# Reshaping a minibinder against a tRNA methyltransferase

The target is a tRNA (guanine-N(7)-)-methyltransferase from Actinomycetes, or possibly one domain of it. The site consists mostly of loops, where prolines and leucines lie among polar and charged side chains.

Target sequence: MTRPASHLHPRVTSYRSRRSSVSTHQQQTWDRLWPQLGAHARGPDGPAERLDTDAWFGRSAPVVLEIGSGTGTSTLEMAKAEPHLNVVAVEVYRRGLAQLLSAIDREGVPNIRLVRGDGVDVLEHMFGPDSLLGVRVFFPDPWPKARHHKRRLLAPATVALIADRLQPGGVLHAATDHPGYAEQIAECGDAEPRLRRVTPSDPLPISVARPTTKYEMKARAAGSAIAELLWEKRSS

Starting minibinder, 78 residues: MLFFNELTPEQRERVKRALGGRRGLRYFQVYAASPRPSPRAWALRWLKREFGEEEGERKYRELISLFERIKAEVAARR

Structure prediction before any mutation:
């Protein structure tokens, strides 16, 4: 960063590694596995076509979409706990996808596929109506400044789109540690006529038990509560 | 675990006919894929929600029977 003060050690430092680049090992894993396990939400000629998840996964298992998988720690642990589900993880940042892909390779996890791109593009173009058993949106960017609230992923239009893509009885699972955004998410989900609020004690078709991540441990240590918000898609 | 791609078109049609059409197939797919109690309890709840308490429960019993028969048929084909 600054030439006078920066860097320089044989190992990628956590600051520079996490902000600027993918490790050599992650790049090698990416080059080998991305062609099989990855897709782009947009190409040079516009948004991607509808996914054939049966062909991509090699089986016709129920599909769960996770939007904003980040580094993939939660994604990996939940997919391992539910090997009968096909998990599609969407992330804009290549570094997070590279981390997840390396973990998939290292641990031999067969039921995750990755999409690089915007979650709205994925919902809109890559999945059809009534095609998803679950949609997971964990810790989406809260955009705390009021002028940025229109950037929030979970807003009325996106919730309506999620409701369309869920099958009857399918689940929207949102989690956030931002109280203002939690209020907005609850309002949007409760206002969507095709969704009904549920709780973890209801019989559900997918797990809603998220693993505790380092991010969550920091939030709890700072006294932040995590809102877990769940809806199911109505039949009528 | 039994996945939808392991079923023949005839088997899929049997499930649809018994379980009230395309929606019945969806509940069968979740039931058949997951060995866990919660997704299976979910299938019962959703059959009841769609068809009423008595008829939903009857369809759930038929789902269990179909699952076992079709699972055996698939195993016999290798």
């Amino acid at each position: 960063m600054t030439r006078p003060a920066s860097h320089l050690h044989p190992r990628v430092t956590s600051y520079r590694s996490r902000r600027s680049s993918v490790s050599t090992h992650q790049q090698q894993t990416w080059d080998r596995l991305w062609p099989q396990l990855g897709a782009h939400a947009r190409g040079p000629d516009g948004p991607a076509e509808r996914l054939d998840t049966d062909a991509w996964f090699g089986r016709s298992a129920p599909v769960v979409l996770e939007i904003g998988s980040g580094t993939g720690t939660s994604t990996l642990e939940m997919a391992k706990a539910e090997p009968h589900l096909n998990v599609v993880a969407v992330e804009v940042y290549r570094r997070g996808l590279a981390q997840l892909l390396s973990a998939i390779d290292r641990e031999g996890v067969p039921n995750i596929r990755l999409v690089r791109g915007d979650g709205v593009d994925v919902l809109e173009h890559m999945f059809g109506p009534d095609s998803l058993l679950g949609v997971r949106v964990f810790f989406p960017d809260p955009w705390p400044k009021a002028r940025h609230h229109k950037r929030r992923l979970l807003a009325p239009a996106t919730v309506a789109l999620i409701a369309d893509r869920l099958q009857p009885g399918g689940v929207l699972h949102a989690a956030t540690d931002h109280p203002g955004y939690a209020e907005q998410i609850a309002e949007c989900g409760d206002a969507e006529p095709r969704l009904r609020r549920v709780t973890p004690s209801d019989p559900l078709p997918i797990s809603v038990a998220r693993p505790t991540t380092k991010y969550e441990m920091k939030a709890r240590a700072a006294g932040s509560a995590i809102a877990e918000l769940l809806w199911e898609k109505r039949s009528s | 675990m039994l996945f939808f791609n392991e079923l023949t078109p005839e088997q899929r049609e049997r499930v649809k006919r018994a379980l009230g059409g395309r929606r019945g197939l969806r509940y069968f797919q979740v039931y058949a894929a997951s060995p866990r109690p919660s997704p299976r309890a979910w299938a019962l709840r959703w059959l009841k929600r769609e068809f009423g308490e008595e008829e939903g429960e009857r369809k759930y019993r038929e789902l269990i029977s179909l699952f076992e028969r079709i699972k055996a048929e698939v195993a016999a084909r290798r």

The binder's N-terminal loop lies against the target's Arg59, Ser60, Ala61 and His84. Its helix 2 meets Pro62, Asp130 and Leu133, the following loop reaches Ala81 and His84, and helix 3 covers Gly169, Pro203 to Pro205 and the stretch around Glu232.

All structures and binding outcomes here are computed, not measured. Each candidate carries one or two binder substitutions and is compared with the incumbent, the best design so far.

## Candidate 1: R26S

R26S sends computed binding sharply down. Arg26, on helix 2, forms a salt bridge with the target's Asp130 and rests against Gln167. Serine hydrogen-bonds to Gln167 but has neither the charge nor the reach for the bridge, which probably accounts for part of the loss.

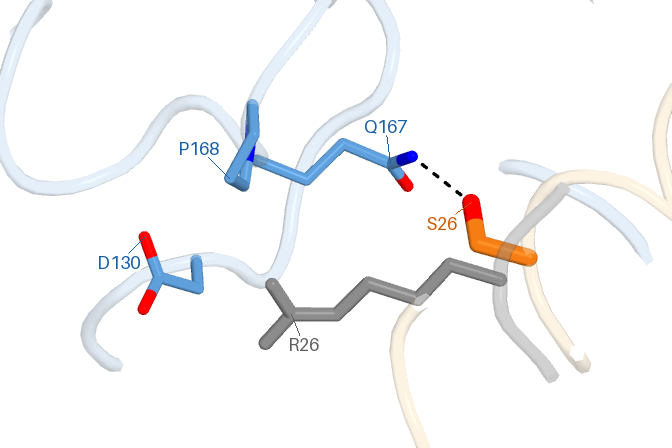
R26S, with the old side chain in gray, the new one in orange and target residues Asp130, Gln167 and Pro168 in blue. Only one of the repeated predictions is pictured each time, with dashes for its possible hydrogen bonds; a bond that most other predictions lack is treated as absent in the text.

## Candidate 2: F3Y and Q29E

With F3Y and Q29E together, the modelled interface deteriorates badly. In the N-terminal loop, Phe3 nestles among the target's Arg59, Ser60, Ala61 and His84, whereas the more polar tyrosine meets Pro83 instead. On helix 2, Gln29 has no stable partner, and glutamate only grazes target residues Ser60 to Pro62. Either substitution could be responsible.

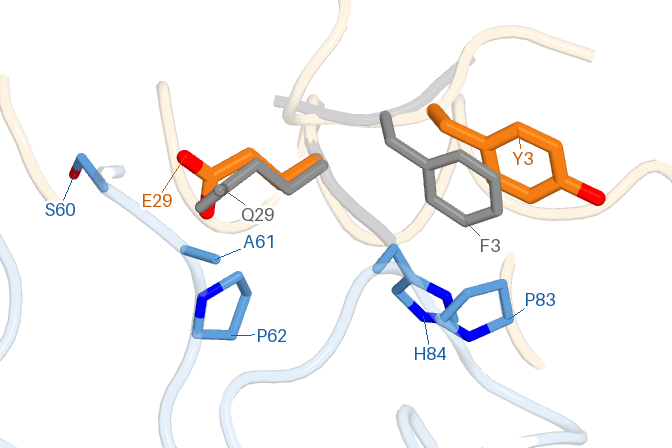
F3Y and Q29E near target Ser60 to Pro62, Pro83 and His84, with the old binder overlaid on the new pose.

## Candidate 3: A33F and A41Y

Combining A33F with A41Y takes computed binding far down. Position 33, on helix 2, trades the target's Pro62 for His84, while position 41, on helix 3, stays against Pro203. The binder shifts its pose, perhaps to accommodate added bulk, though the effects of the two rings cannot be separated.

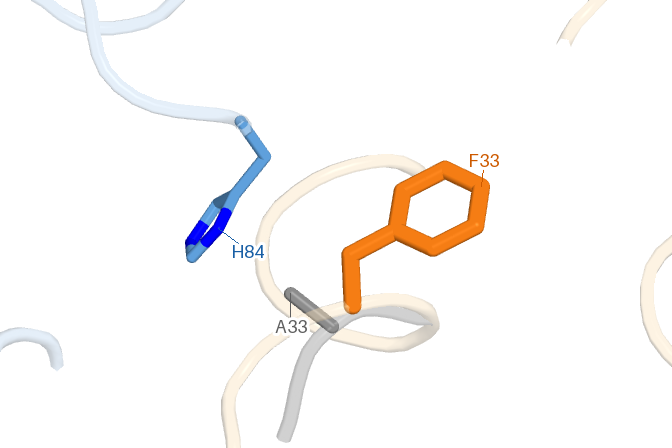
A33F beside target His84, with the old binder overlaid on the new pose.

## Candidate 4: A33N

The modelled interface deteriorates greatly with A33N. Like phenylalanine, asparagine contacts the target's His84 in place of Pro62, and the binder's Phe3 leaves Arg59, Ser60 and Ala61. Since aromatic and polar replacements are displaced alike, position 33 may have room only for a small side chain.

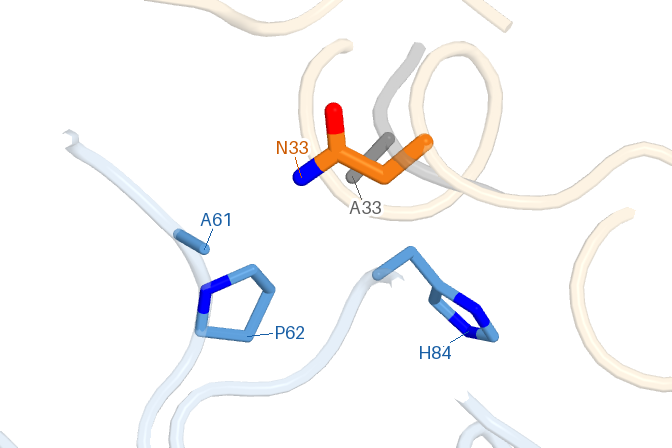
A33N with target Ala61, Pro62 and His84.

## Candidate 5: R26E

Computed binding goes down with R26E. Glutamate hydrogen-bonds to the target's Gln167 and touches Pro62, but cannot replace arginine's salt bridge to Asp130. Both replacements at this position lose that bridge, suggesting it helps. Yet reversing the charge costs less than removing it, so charge alone is an incomplete explanation.

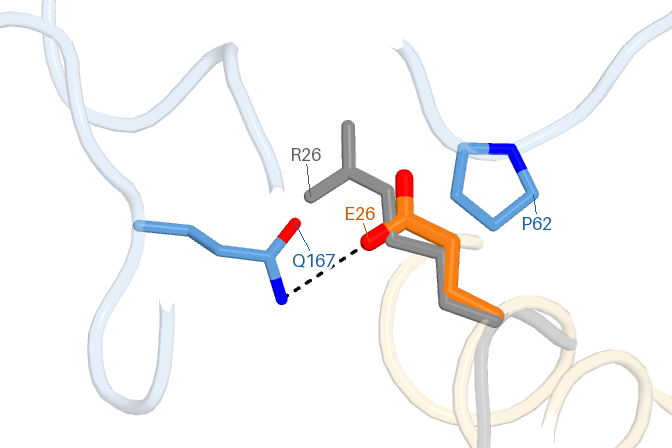
R26E near target Pro62 and Gln167, with the old binder overlaid on the new pose.

## Candidate 6: Y27I and W42L

Under Y27I and W42L, the modelled interface deteriorates severely. Tyr27, on helix 2, merely brushes the target's Pro168, and isoleucine has no lasting contact. Trp42, on helix 3, spans the target's Leu133, Gly169 and Pro203 to Pro205, and hydrogen-bonds to the Gly169 backbone. Leucine, smaller and lacking a side-chain donor, keeps only Pro203 to Pro205. W42L is the likelier cause, although it is not tested alone.

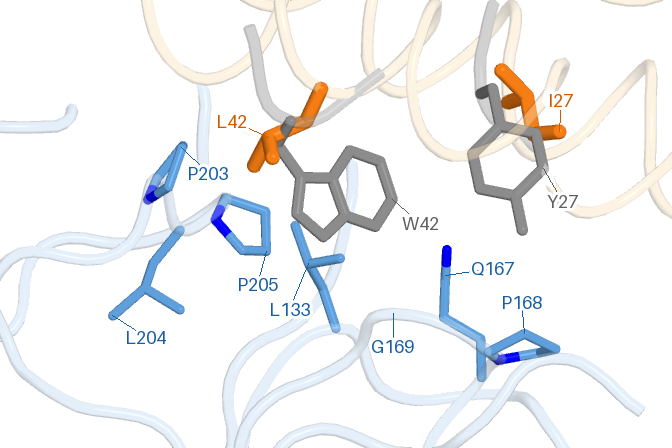
W42L and Y27I with target Leu133, Gln167 to Gly169 and Pro203 to Pro205.

## Candidate 7: P35T

P35T brings computed binding steeply down. Neither side chain makes a stable target contact from this loop between helices 2 and 3, but neighbouring Ser34 loses its hydrogen bond to the target's His84. Proline restricts the backbone and may hold that neighbour in place.

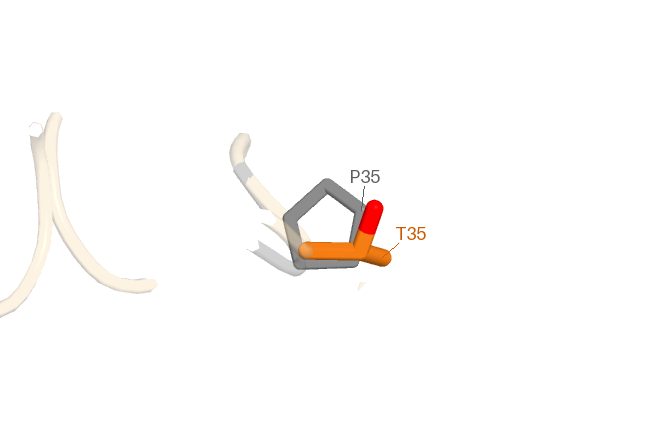
P35T, with the old binder overlaid on the new pose and no target residue near enough to draw.

## Candidate 8: P35S

With P35S, computed binding also goes far down. Serine likewise makes no firm contact, and the bond from binder Ser34 to target His84 again disappears. The same result from branched and unbranched side chains points to the missing proline ring as the cause.

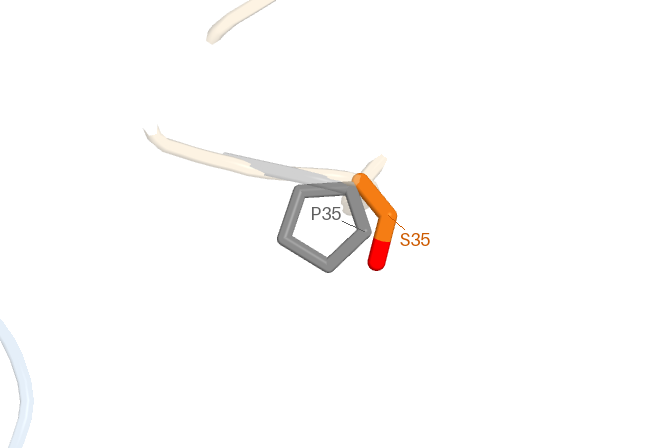
P35S, with the old binder overlaid on the new pose and no target residue in range.

## Candidate 9: R23S

R23S leaves computed binding about the same. Arg23, on helix 2, only skims the target's Ser235, and serine finds no regular partner, so there seems little to lose. The starting design remains the incumbent.

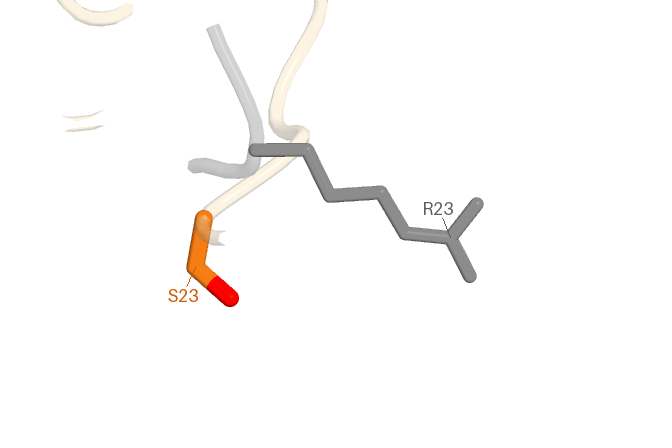
R23S, with the old binder overlaid on the new pose and no target residue close enough to show.

## Candidate 10: S34G

The modelled interface deteriorates with S34G. Loop residue Ser34 both touches and hydrogen-bonds to the target's His84, and glycine does neither. Removing the hydroxyl is a plausible cause, and glycine may also loosen the loop.

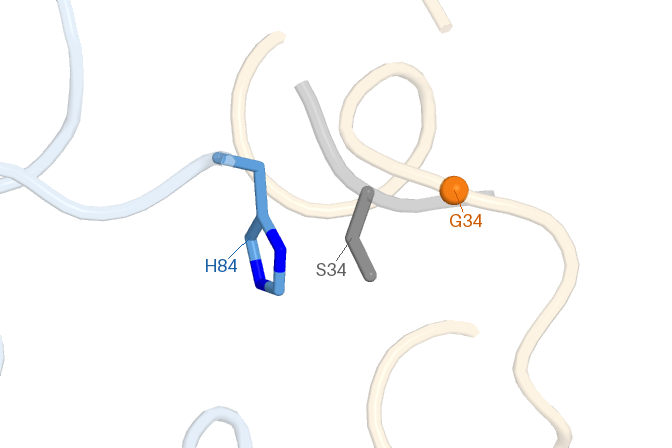
S34G beside target His84.

## Candidate 11: A41L

Computed binding goes up with A41L. Both side chains sit against the target's Pro203 from helix 3, but leucine probably covers more of its nonpolar ring. A substitution can thus help without recruiting a new partner. This candidate becomes the incumbent, and A41L carries forward.

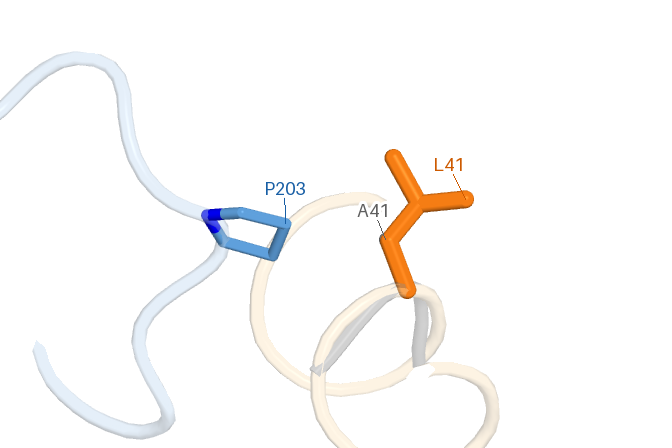
A41L beside target Pro203.

## Candidate 12: S38P and R45M

S38P and R45M together drive computed binding far down. In the incumbent's helix 3, Ser38 hydrogen-bonds to the backbone of target Leu204, while Arg45 lies on Pro203 and forms a salt bridge with Asp202. Proline lacks the hydroxyl and methionine the charge, so either loss could matter. The candidate cannot be placed reliably on the target, leaving its contacts unknown.

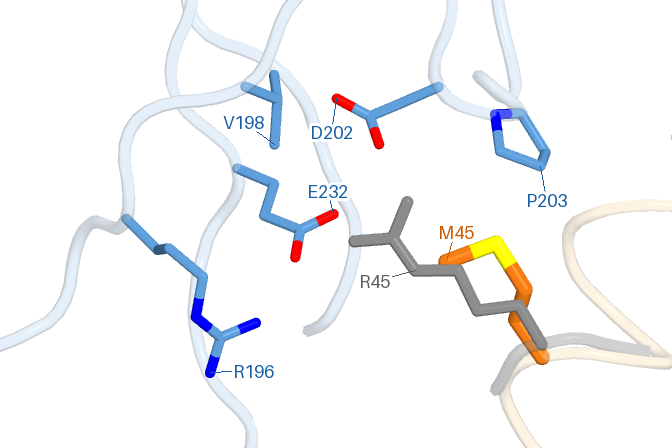
R45M, overlaid on the earlier design's pose, with target Arg196, Val198, Asp202, Pro203 and Glu232.

## Candidate 13: F4A

Computed binding is essentially unchanged by F4A. In the N-terminal loop, Phe4 makes only glancing contact with the target's Ser60, as alanine does with His84. The ring appears dispensable, but the substitution is not kept.

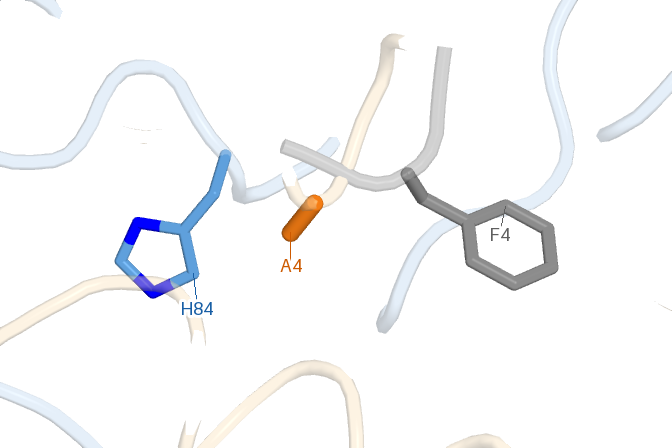
F4A near target His84, with the old binder overlaid on the new pose.

## Candidate 14: N5D

N5D makes the modelled interface deteriorate sharply. Loop residue Asn5 lies against the target's Arg59 and Ser60 and hydrogen-bonds to the Ser60 backbone. Aspartate retains only the Arg59 contact. It is similar in shape but lacks the amide's hydrogen-bond donor, which may be what this position needs.

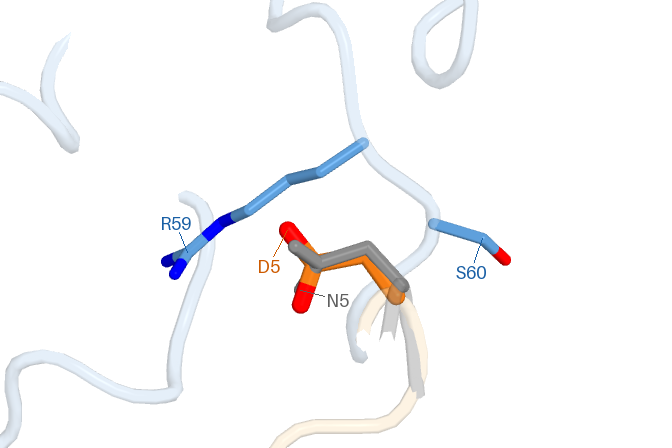
N5D near target Arg59 and Ser60, with the old binder overlaid on the new pose.

## Candidate 15: N5E and Q29D

When N5E joins Q29D, computed binding goes down heavily. Glu5 gains a salt bridge to the target's Arg59 but gives up asparagine's hold on Ser60. Asp29 settles against target Pro62, which glutamine only brushes. The effects are not separable, but the result fits the idea that position 5 needs its bond to the target backbone.

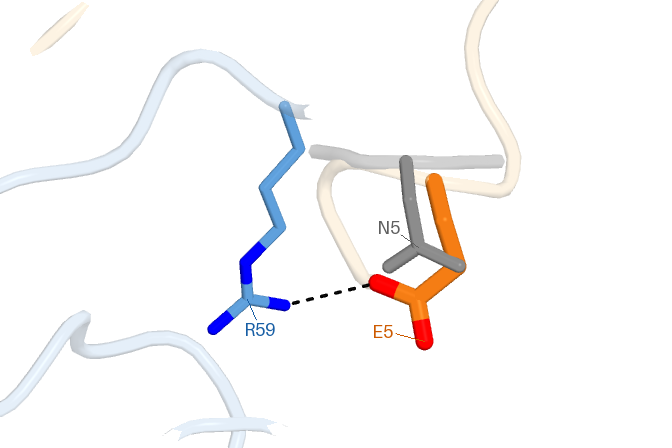
N5E near target Arg59, with the old binder overlaid on the new pose.

## Candidate 16: W46Q

The modelled interface improves with W46Q. Trp46, on helix 3, contacts the target's Pro168, Gly169, Glu232, Arg234 and Ser235, of which glutamine keeps only Gly169. Meanwhile, binder Arg23 reaches Pro168 and hydrogen-bonds to the Ser235 backbone, and binder Gln29 closes on Pro62. Removing the bulky ring may let these residues fit better. W46Q joins A41L in the incumbent.

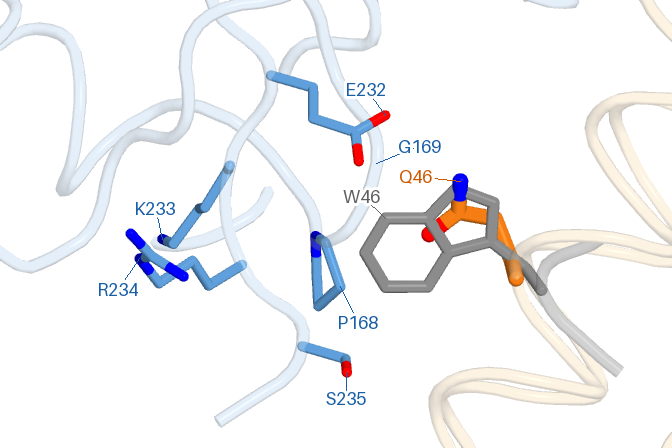
W46Q with target Pro168, Gly169 and Glu232 to Ser235.

## Candidate 17: F4L and R36Y

With F4L and R36Y together, computed binding goes up. Where Phe4 grazes the target's Ser60, Leu4 forms a backbone-to-backbone hydrogen bond with it. In the loop before helix 3, Tyr36 preserves arginine's hydrogen bond to the backbone of target Ala81 and adds packing against His84, a suitable partner for an aromatic ring. Either or both may contribute, and both enter the incumbent.

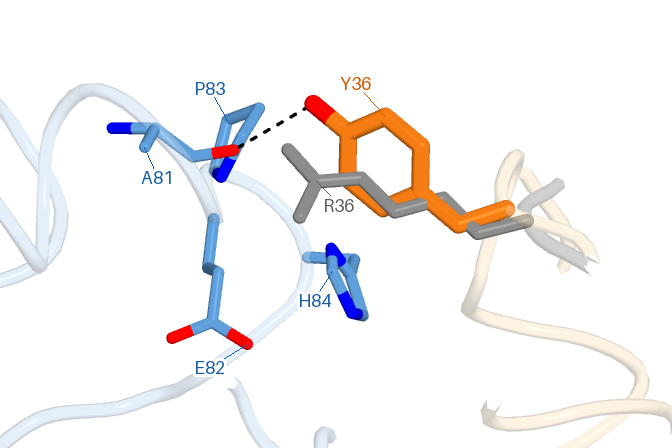
R36Y with target Ala81, Glu82, Pro83 and His84.

## Candidate 18: R49Q

After R49Q, computed binding stays roughly level. Arg49, on helix 3, forms a salt bridge with the target's Glu232 but also sits near its positively charged Arg196. Glutamine scarcely reaches either, so the lost attraction and relieved repulsion may cancel. The incumbent stands.

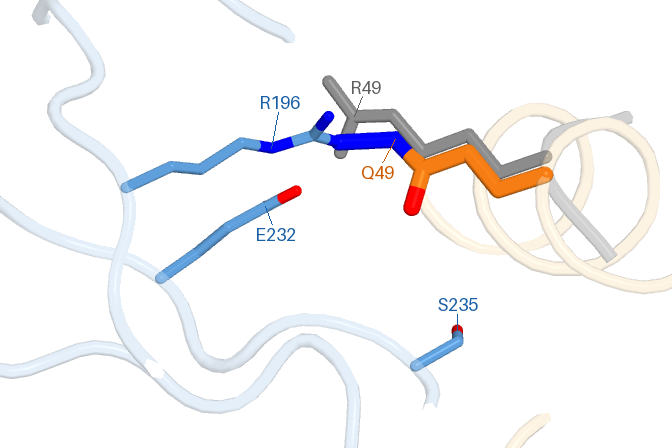
R49Q with target Arg196, Glu232 and Ser235.

## The final design

Candidate 17 is the overall best, carrying F4L, R36Y, A41L and W46Q. Its computed binding is far above that of the starting design, and its interface is predicted with confidence.

Final sequence: MLFLNELTPEQRERVKRALGGRRGLRYFQVYAASPYPSPRLWALRQLKREFGEEEGERKYRELISLFERIKAEVAARR

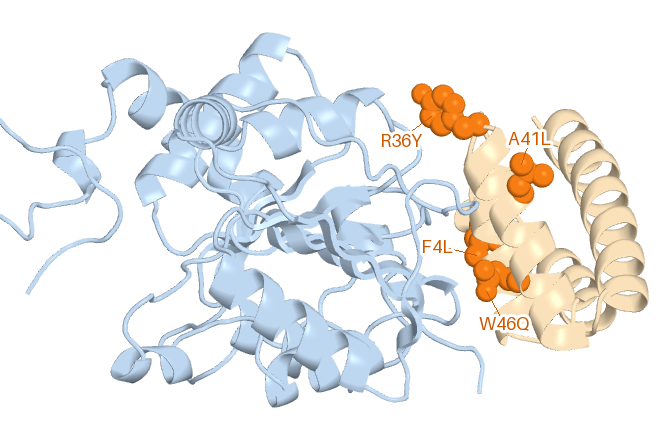
The final complex, with the target in pale blue, the binder in pale orange and side chains that differ from the start as orange spheres.

## What this target wants from a binder

On helix 3, the predictions favor nonpolar cover for the target's Pro203 to Pro205: leucine at 41, and tryptophan at 42, which also bonds to the target's Gly169 backbone. Binder Ser38 and Arg45 supply polar contacts alongside, although these two and Trp42 are tested only in paired substitutions. At 46, glutamine is preferred to bulky tryptophan.

Around the target's Ser60 and His84, the favored binder has phenylalanine at 3, a neutral amide at 5, a small side chain at 33, a hydroxyl at 34 and proline at 35, together with the Leu4 and Tyr36 pair. Arginine is preferred at 26, though its salt bridge is absent from the final model. Positions 4, 23 and 49 each tolerate a smaller residue.

The predictions argue against acids at 5 or 26, serine at 26, extra bulk at 33, and loosening the loop at 34 or 35.